# Side-chain recognition between a minibinder and peptide deformylase

A histidine, set in a helix beside a glutamate, marks the chosen site on peptide deformylase from *Syntrophomonas wolfei* subsp. *wolfei*. The amino terminus of a 92-residue minibinder rests against it. All structures and effects on binding here are computed, so they are plausible estimates rather than measurements.

Target sequence: MSVYQVITVPNDILRGKALPVKEINAGVLRVLDNMRDTMYAADGVGLAAPQIGIPKRMIVVDIGENLLELINPEILKQEGNQLGSEGCLSVPGIVGRVNRAKKVLVKGLDRNGQELNFAAVDLLAKVLQHEIDHLEGILFIDKAIETRIEKL

Starting binder: MRLSPEEKRAVKKGVKEAKEYIKKNREEAKERLRKGELIVFVEDGVDAEFEKGTIVVVGIVLNDETDELELTVAIVIDKEEIILAVKRGRER

This is the structural model for those sequences.
Amino acid sequence: MSVYQVITVPNDILRGKALPVKEINAGVLRVLDNMRDTMYAADGVGLAAPQIGIPKRMIVVDIGENLLELINPEILKQEGNQLGSEGCLSVPGIVGRVNRAKKVLVKGLDRNGQELNFAAVDLLAKVLQHEIDHLEGILFIDKAIETRIEKL
Amino acid sequence: MRLSPEEKRAVKKGVKEAKEYIKKNREEAKERLRKGELIVFVEDGVDAEFEKGTIVVVGIVLNDETDELELTVAIVIDKEEIILAVKRGRER
Repeated sequence: MSVYQVITVPNDILRGKALPVKEINAGVLRVLDNMRDTMYAADGVGLAAPQIGIPKRMIVVDIGENLLELINPEILKQEGNQLGSEGCLSVPGIVGRVNRAKKVLVKGLDRNGQELNFAAVDLLAKVLQHEIDHLEGILFIDKAIETRIEKL
Repeated sequence: MRLSPEEKRAVKKGVKEAKEYIKKNREEAKERLRKGELIVFVEDGVDAEFEKGTIVVVGIVLNDETDELELTVAIVIDKEEIILAVKRGRER
């Protein structure tokens, strides 16, 4: 178990574009494990590798059902809209009201290199869009129609 | 990404209830869903930073391709739509 410190604004690492993973080796699997442990320790529902200083296209998500690990994730299609509150471990103390697609079709690889291709809706769709944005150097505050300072 | 503490608690509760229901009722749940019934677990009155009284809905759905039960989670502000969906599910 290895928990990393989550990188926060204004660190420029969060604004870089993450590079594709070309080979799933022991190092990549170790990063996935570290991301999972970091997300859980921070009580998050999603985390992207740049948030722990790794500029690779890797995300983990767990909204309470099961851990989802995606390598080289890509949104293939977006449908509908949902407006809701978002917070980010890398933007502490700020919440934003963000419009996201209600449904997304996503592909990517799991830790074994197997291709995943699935539809996500509602909260899972929101979290996936949020985490994939991190891989493009995009933070939710860039898209928020309104932000507030979070009360303790 | 993180949720507010209230949202996180409500999602955890709904997911736990849905998982317990599936564990006890797997084949019955599939049959109900094939008949078009809704199986949902609802927590209302959830306060978020911008909205008071939001609603957390955890639904059980059947993936027709895999024949597996899956969960959906929504955090919504339209209480009338959620109440109607819950009512229809209970009327079966």

Each step is compared with the parent, the best design so far, and its edits are carried forward only where stated. Edited residues belong to the binder, and the partners they touch belong to the target.

## Step 1: Positions 1, 2, 15 and 19

The edits put tyrosine in place of Met1 and Lys19, and methionine in place of Arg2 and Val15. Met1 lies among target Val45, Glu86, Lys126, Val127 and His130, while Arg2 pairs with Glu150. Val15 touches Gly64, and Lys19 hydrogen-bonds to the backbone of Gly64 and Glu65.

The predicted effect on binding is unfavorable. Tyr1 adds hydrogen bonds to Ser85 and Lys126, but the Glu150 salt bridge disappears and Tyr19 only grazes its neighbors. The polar losses may outweigh the gains, though no edit can be singled out.

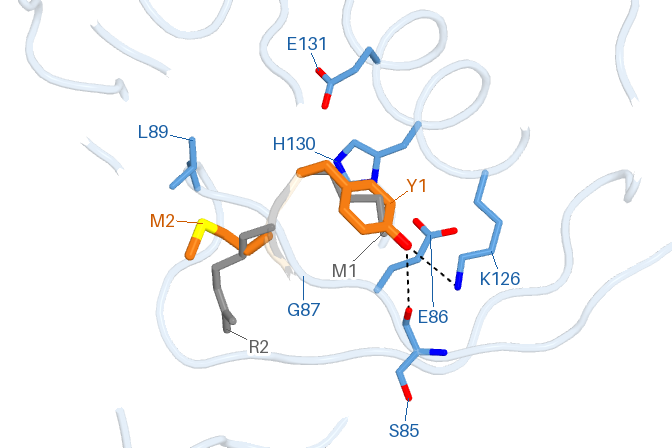
Tyrosine in place of Met1 and methionine in place of Arg2 near target Gly87 and His130, with old side chains gray, new ones orange and target residues blue. Here and below, any dashes link polar atoms that lie close in one sampled model; the text counts only contacts that most of the models share.

## Step 2: Positions 1 and 73

Tyrosine in place of Met1 now comes with isoleucine in place of Val73, a strand residue that touches target Ile63 and Leu123 and shares a backbone hydrogen bond with the latter.

For this pair, modelled binding gets worse. Tyr1 keeps methionine's contacts, whereas Ile73 loses Leu123. Either larger side chain could be disturbing the fit.

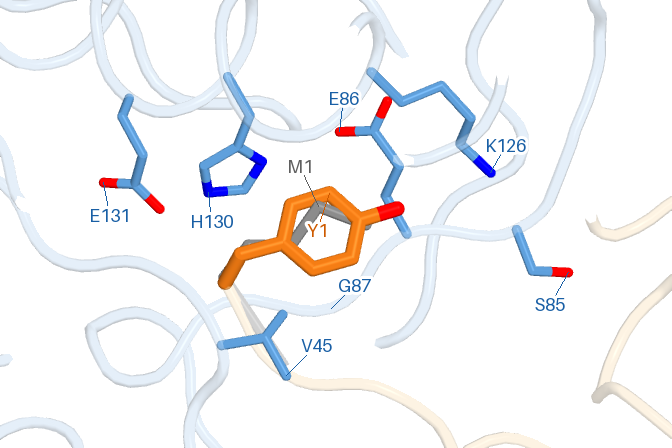
Tyrosine in place of Met1, among target Val45, Lys126 and His130.

## Step 3: Position 8

The edit is asparagine in place of Lys8, which reaches from the first helix to form a salt bridge with target Asp43 and touch Val45.

With this edit made, binding is expected to be better, and the variant becomes the parent. Asn8 keeps only a hydrogen bond to Asp43, so the contacts do not explain the gain.

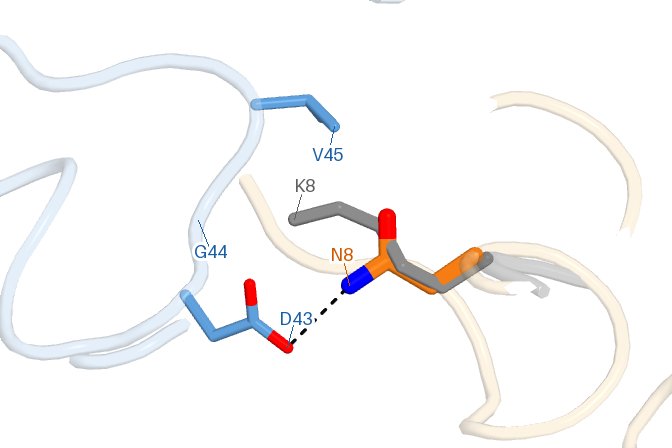
Asparagine in place of Lys8, beside target Asp43 and Val45.

## Step 4: Position 50

Glutamine goes in place of Phe50, a loop residue whose ring covers two target strands, at Val95 to Arg97 and Glu146 to Arg148.

The computed verdict is poorer binding. Gln50 finds no lasting partner, and its binder neighbors Glu49 and Glu51 lose contacts too. A flexible amide probably cannot replace a broad nonpolar face.

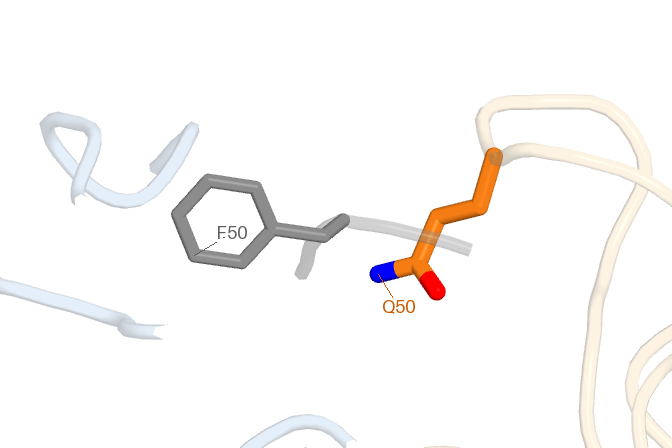
Glutamine in place of Phe50, with the old binder laid onto the new pose.

## Step 5: Positions 1, 2, 49 and 74

This step puts lysine in place of Met1, isoleucine in place of Arg2, asparagine in place of Glu49 and tyrosine in place of Ala74. Met1 and Arg2 bond to the target backbone, Glu49 touches Val95 and Arg148, and Ala74 meets Asp122.

The binder is predicted to grip the target far worse. Its placement is too uncertain to read contacts or assign blame.

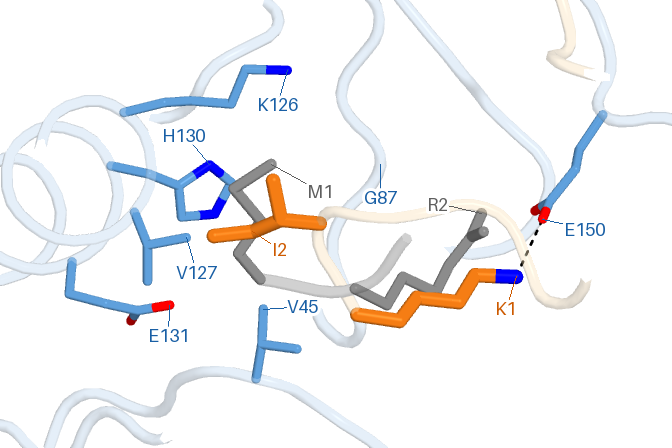
Lysine in place of Met1 and isoleucine in place of Arg2, with target Val45, His130 and Glu150.

## Step 6: Position 74

Tyrosine in place of Ala74 now stands alone, enlarging the methyl group that rests against target Asp122.

By prediction, this variant falls far behind the parent. Tyr74 still touches Asp122, but binder Glu49 loses Val95 and Arg148. The ring may be too bulky here, shifting the binder on the target.

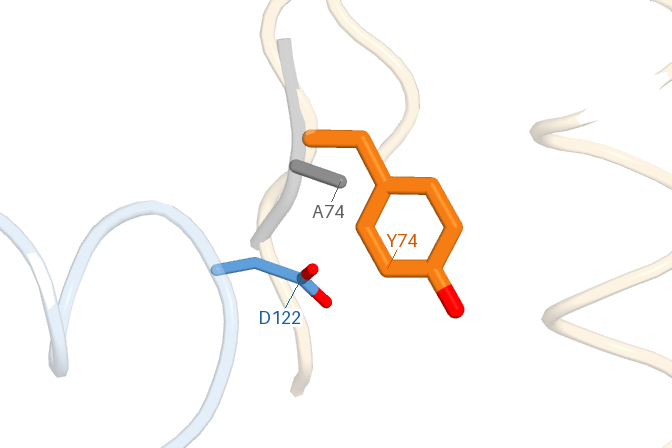
Tyrosine in place of Ala74, beside target Asp122.

## Step 7: Positions 8 and 15

The edits are arginine in place of Asn8, which bonds to target Asp43, and isoleucine in place of Val15, which touches Gly64.

The predicted effect is essentially nil. Arg8 forms a salt bridge with Asp43 and reaches Val45 and the Ile63 backbone, while Ile15 stays on Gly64. The cost of ordering a long, charged side chain may offset the added contacts.

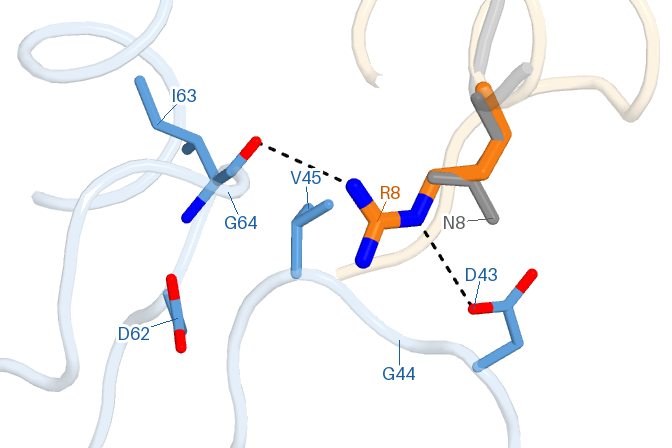
Arginine in place of Asn8, near target Asp43, Val45 and Ile63.

## Step 8: Position 88

Threonine goes in place of Arg88, a residue of the second helix that pairs with target Asp122 while lying against the like-charged Lys102.

Here, computed binding gets worse. Thr88 still touches Lys102 but forms no salt bridge, suggesting that the attraction to Asp122 is worth more than relief from the repulsion.

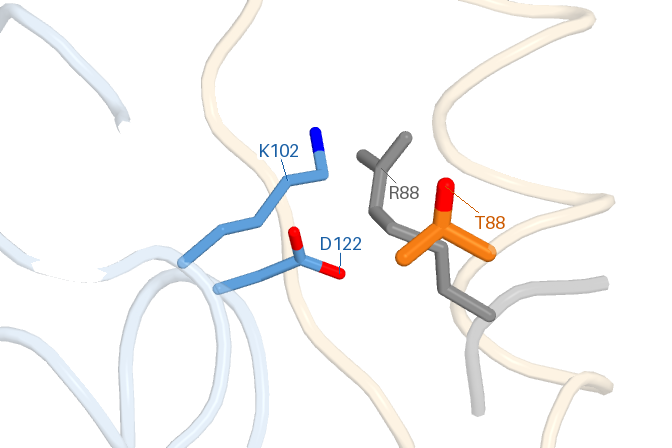
Threonine in place of Arg88, with target Lys102 and Asp122.

## Step 9: Positions 15 and 49

Isoleucine in place of Val15, beside target Gly64, accompanies proline in place of Glu49, a loop residue touching Val95 and Arg148 near the acidic Glu150.

With these edits, binding is expected to be far better, and both pass into the parent. Pro49 adds Ser85 to its partners, Ile15 adds Ile63, and binder Val11 meets Leu123. Proline plausibly stiffens the loop and removes a repulsion, although its share of the gain is not isolated.

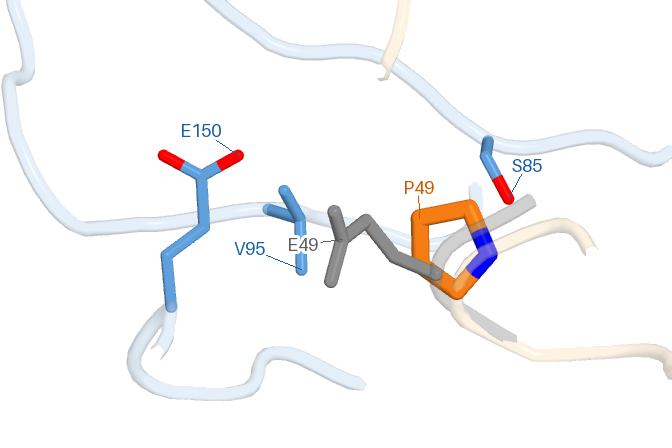
Proline in place of Glu49, near target Ser85, Val95 and Glu150.

## Step 10: Position 3

The edit is tryptophan in place of Leu3, which nestles against target Val45 and Leu123.

The prediction comes down to poorer binding. Trp3 keeps both partners and reaches Ile63, but Leu123 now meets binder Ile75 instead of Val11. The indole may crowd a patch that leucine already fills.

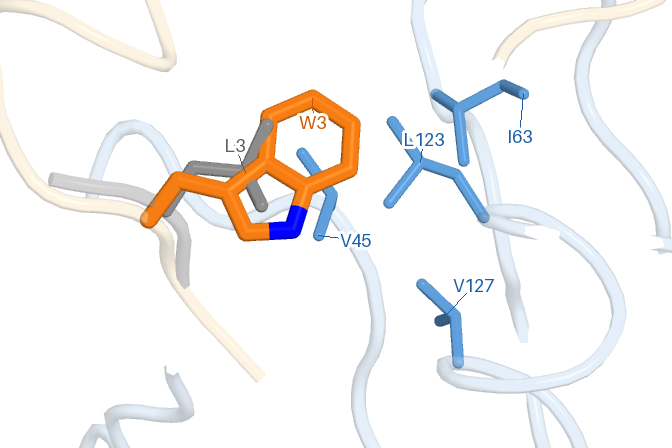
Tryptophan in place of Leu3, among target Val45, Ile63 and Leu123.

## Step 11: Position 74

Glutamine in place of Ala74 sets a polar side chain where the methyl group touches target Asp122.

The modelled grip on the target is far weaker. Gln74 gains a hydrogen bond to Asp122, yet binder Glu51 loses its salt bridge to Arg97, and binder Leu71 its bond to Glu65. Since tyrosine also fares badly, size is the likely problem.

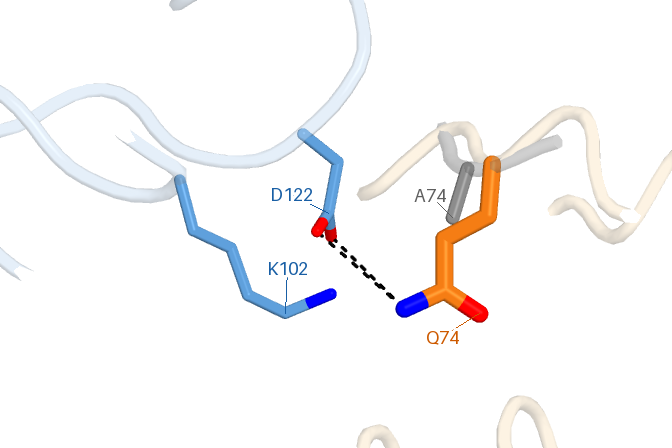
Glutamine in place of Ala74, with target Lys102 and Asp122.

## Step 12: Positions 1 and 71

Histidine goes in place of Met1, which lies against target His130, and lysine in place of Leu71, whose backbone bonds to Glu65.

This variant is expected to trail the parent by a wide margin. No reliable bound arrangement emerges, so contacts cannot show which edit is responsible.

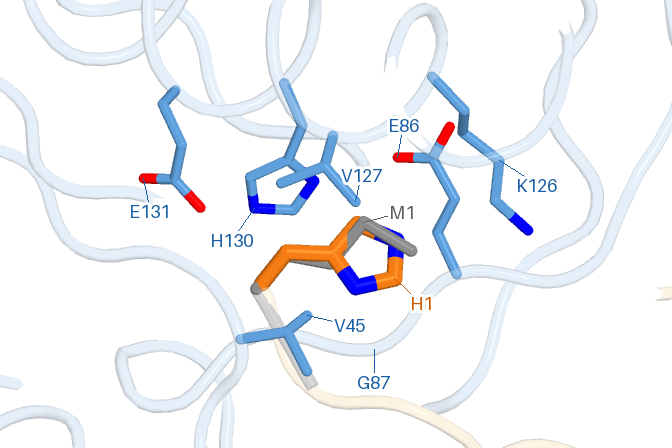
Histidine in place of Met1, with target Val45, His130 and Glu131.

## Step 13: Positions 4, 8, 54 and 77

The edits are phenylalanine in place of Ser4, arginine in place of Asn8, leucine in place of Thr54 and lysine in place of Ile77. Of the old residues, only Asn8 has a consistent partner, target Asp43.

The predicted effect is favorable, and all four enter the parent. Phe4 lies against Ser85, Glu86 and Val95, Arg8 pairs with Asp43, and binder Phe50 and Glu51 gain hydrogen bonds to Ser85. Leu54 has no stable contact, and Lys77 sits near the like-charged Arg97. The packing around Ser85 is a plausible cause, but the credit belongs to the set.

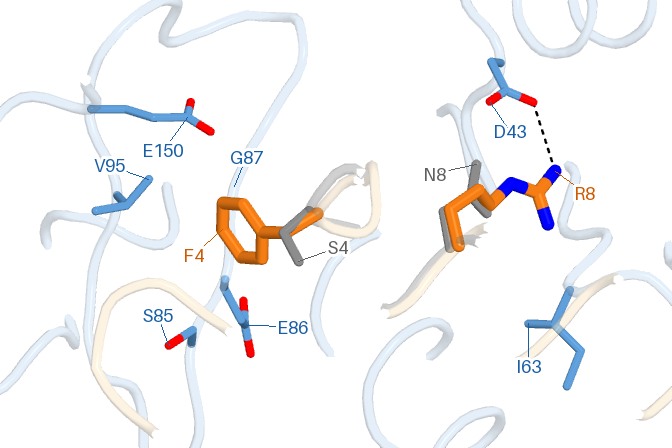
Arginine in place of Asn8 and phenylalanine in place of Ser4, near target Asp43, Ser85 and Val95.

## Step 14: Positions 2, 23, 51 and 88

This step puts tyrosine in place of Arg2, glutamate in place of Lys23, aspartate in place of Glu51 and lysine in place of Arg88. The arginines pair with target Glu150 and Asp122 respectively, Glu51 touches Gly84 and Ser85, and Lys23 has no regular partner.

For this combination, predicted binding worsens. Asp51 pairs with Arg97, but both arginine salt bridges vanish, as do those from the first helix to Asp43. The net loss of charge pairs is probably costly.

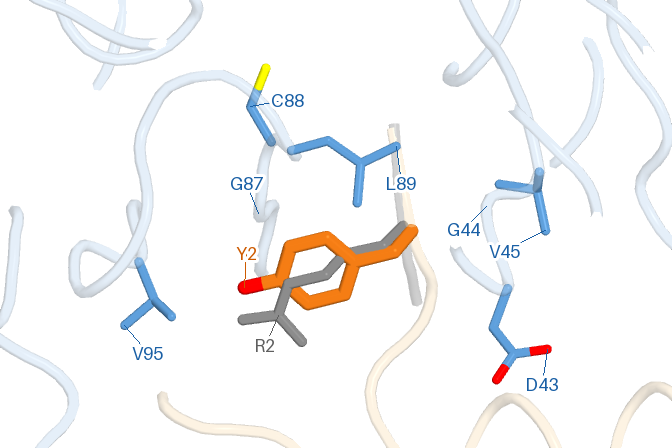
Tyrosine in place of Arg2, beside target Gly87, Cys88 and Leu89.

## Step 15: Position 50

Histidine goes in place of Phe50, which now touches target Ser85 as well as the two strands.

Once this edit is made, binding is expected to be poorer. His50 retains most partners and adds a hydrogen bond to Ser85, but loses Thr147. The smaller, more polar ring seems to cover this surface less well.

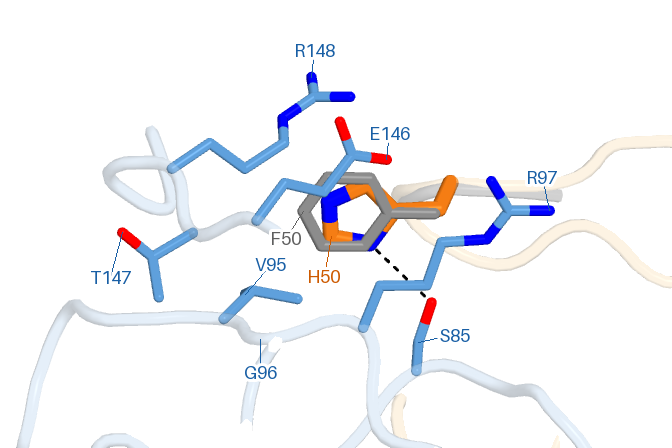
Histidine in place of Phe50, with target Ser85, Val95, Arg97 and Thr147.

## Step 16: Positions 19, 50, 51 and 92

The edits are asparagine in place of Lys19, lysine in place of Phe50, histidine in place of Glu51 and tryptophan in place of Arg92. Lys19 holds target Gly64 and Glu65, Phe50 spans the strands, Glu51 bonds to Ser85, and Arg92 touches Ala119 and Val121.

The computed result is much poorer binding. Asn19 lets go and Lys50 merely brushes Ile149. His51 stays on Ser85 and Trp92 finds a new patch around Lys103, which apparently cannot repay those losses.

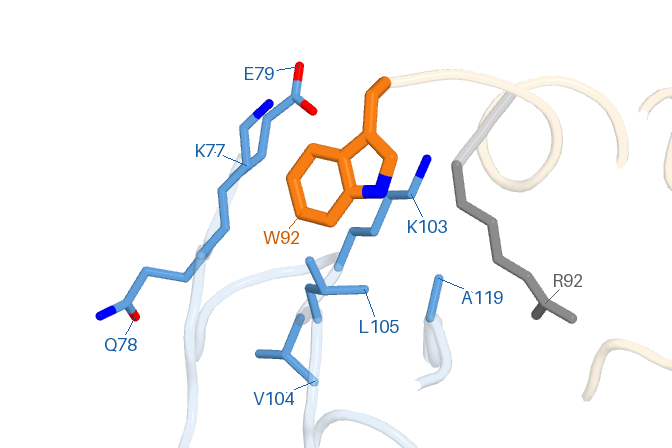
Tryptophan in place of Arg92 near target Glu79, Lys103 and Leu105, with the old binder laid onto the new pose.

## Step 17: Position 4

Tyrosine in place of Phe4 adds a hydroxyl to the ring lying against target Ser85, Glu86 and Val95.

The binder is predicted to grip about equally well, and Phe4 stays. Tyr4 leaves that patch and only skims Glu150, while binder Glu7, Arg8 and Arg92 gain hydrogen bonds. Either these compensate, or the ring's packing matters little.

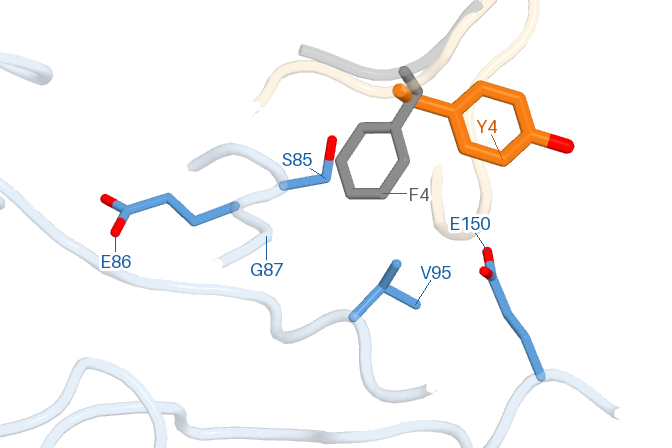
Tyrosine in place of Phe4, with target Ser85, Val95 and Glu150.

## Step 18: Positions 29, 51, 54 and 81

Valine goes in place of Ala29, isoleucine in place of Leu54, and aspartate in place of Glu51 and Glu81. Glu51 engages target Gly84 and Ser85, Glu81 scarcely reaches Lys102, and the others have no persistent contact.

The variant is predicted to finish behind the parent. Asp51 again trades its partners for Arg97, and the other new residues make no sustained contact. The shorter acid may be at fault, but so may altered packing within the binder.

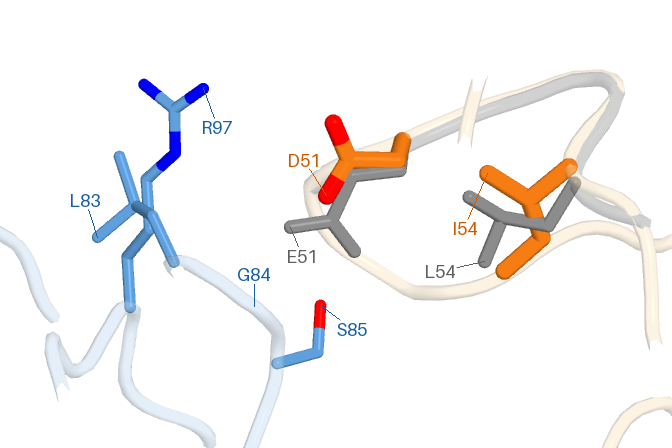
Aspartate in place of Glu51 and isoleucine in place of Leu54, with target Gly84, Ser85 and Arg97.

## What the target asks of a binder

The best design is that of step 13, with a confidently modelled interface and predicted binding far better than the start's. It differs from the start by Phe4, Arg8, Ile15, Pro49, Leu54 and Lys77.

Final binder: MRLFPEERRAVKKGIKEAKEYIKKNREEAKERLRKGELIVFVEDGVDAPFEKGLIVVVGIVLNDETDELELTVAIVKDKEEIILAVKRGRER

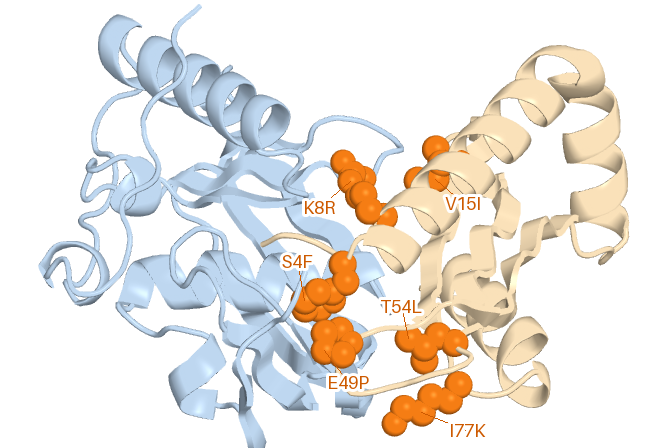
The final complex, with the target pale blue, the binder pale orange and side chains that differ from the start as orange spheres.

The predictions favor an amino terminus that bonds to the target backbone, with Met1 against His130, Arg2 paired with Glu150 and a medium-sized hydrophobic residue, Leu3, on Val45 and Leu123. The evidence for Met1 and Arg2 comes only from combined edits.

Single edits support a broad nonpolar ring at binder position 50, a small side chain at 74 and an arginine at 88 to meet target Asp122. The largest predicted gain comes from Pro49 together with Ile15. Lys19 and Glu51, long side chains that reach the target backbone, appear worth keeping, though neither is tested alone. Binder positions 4 and 8 are more tolerant, accepting phenylalanine or tyrosine and asparagine or arginine respectively.

The predictions disfavor added bulk at binder positions 3 and 74, polar replacements for Phe50, and loss of the salt bridges made by Arg2 and Arg88. On this surface, an extra hydrogen bond does not appear to make up for a poor fit.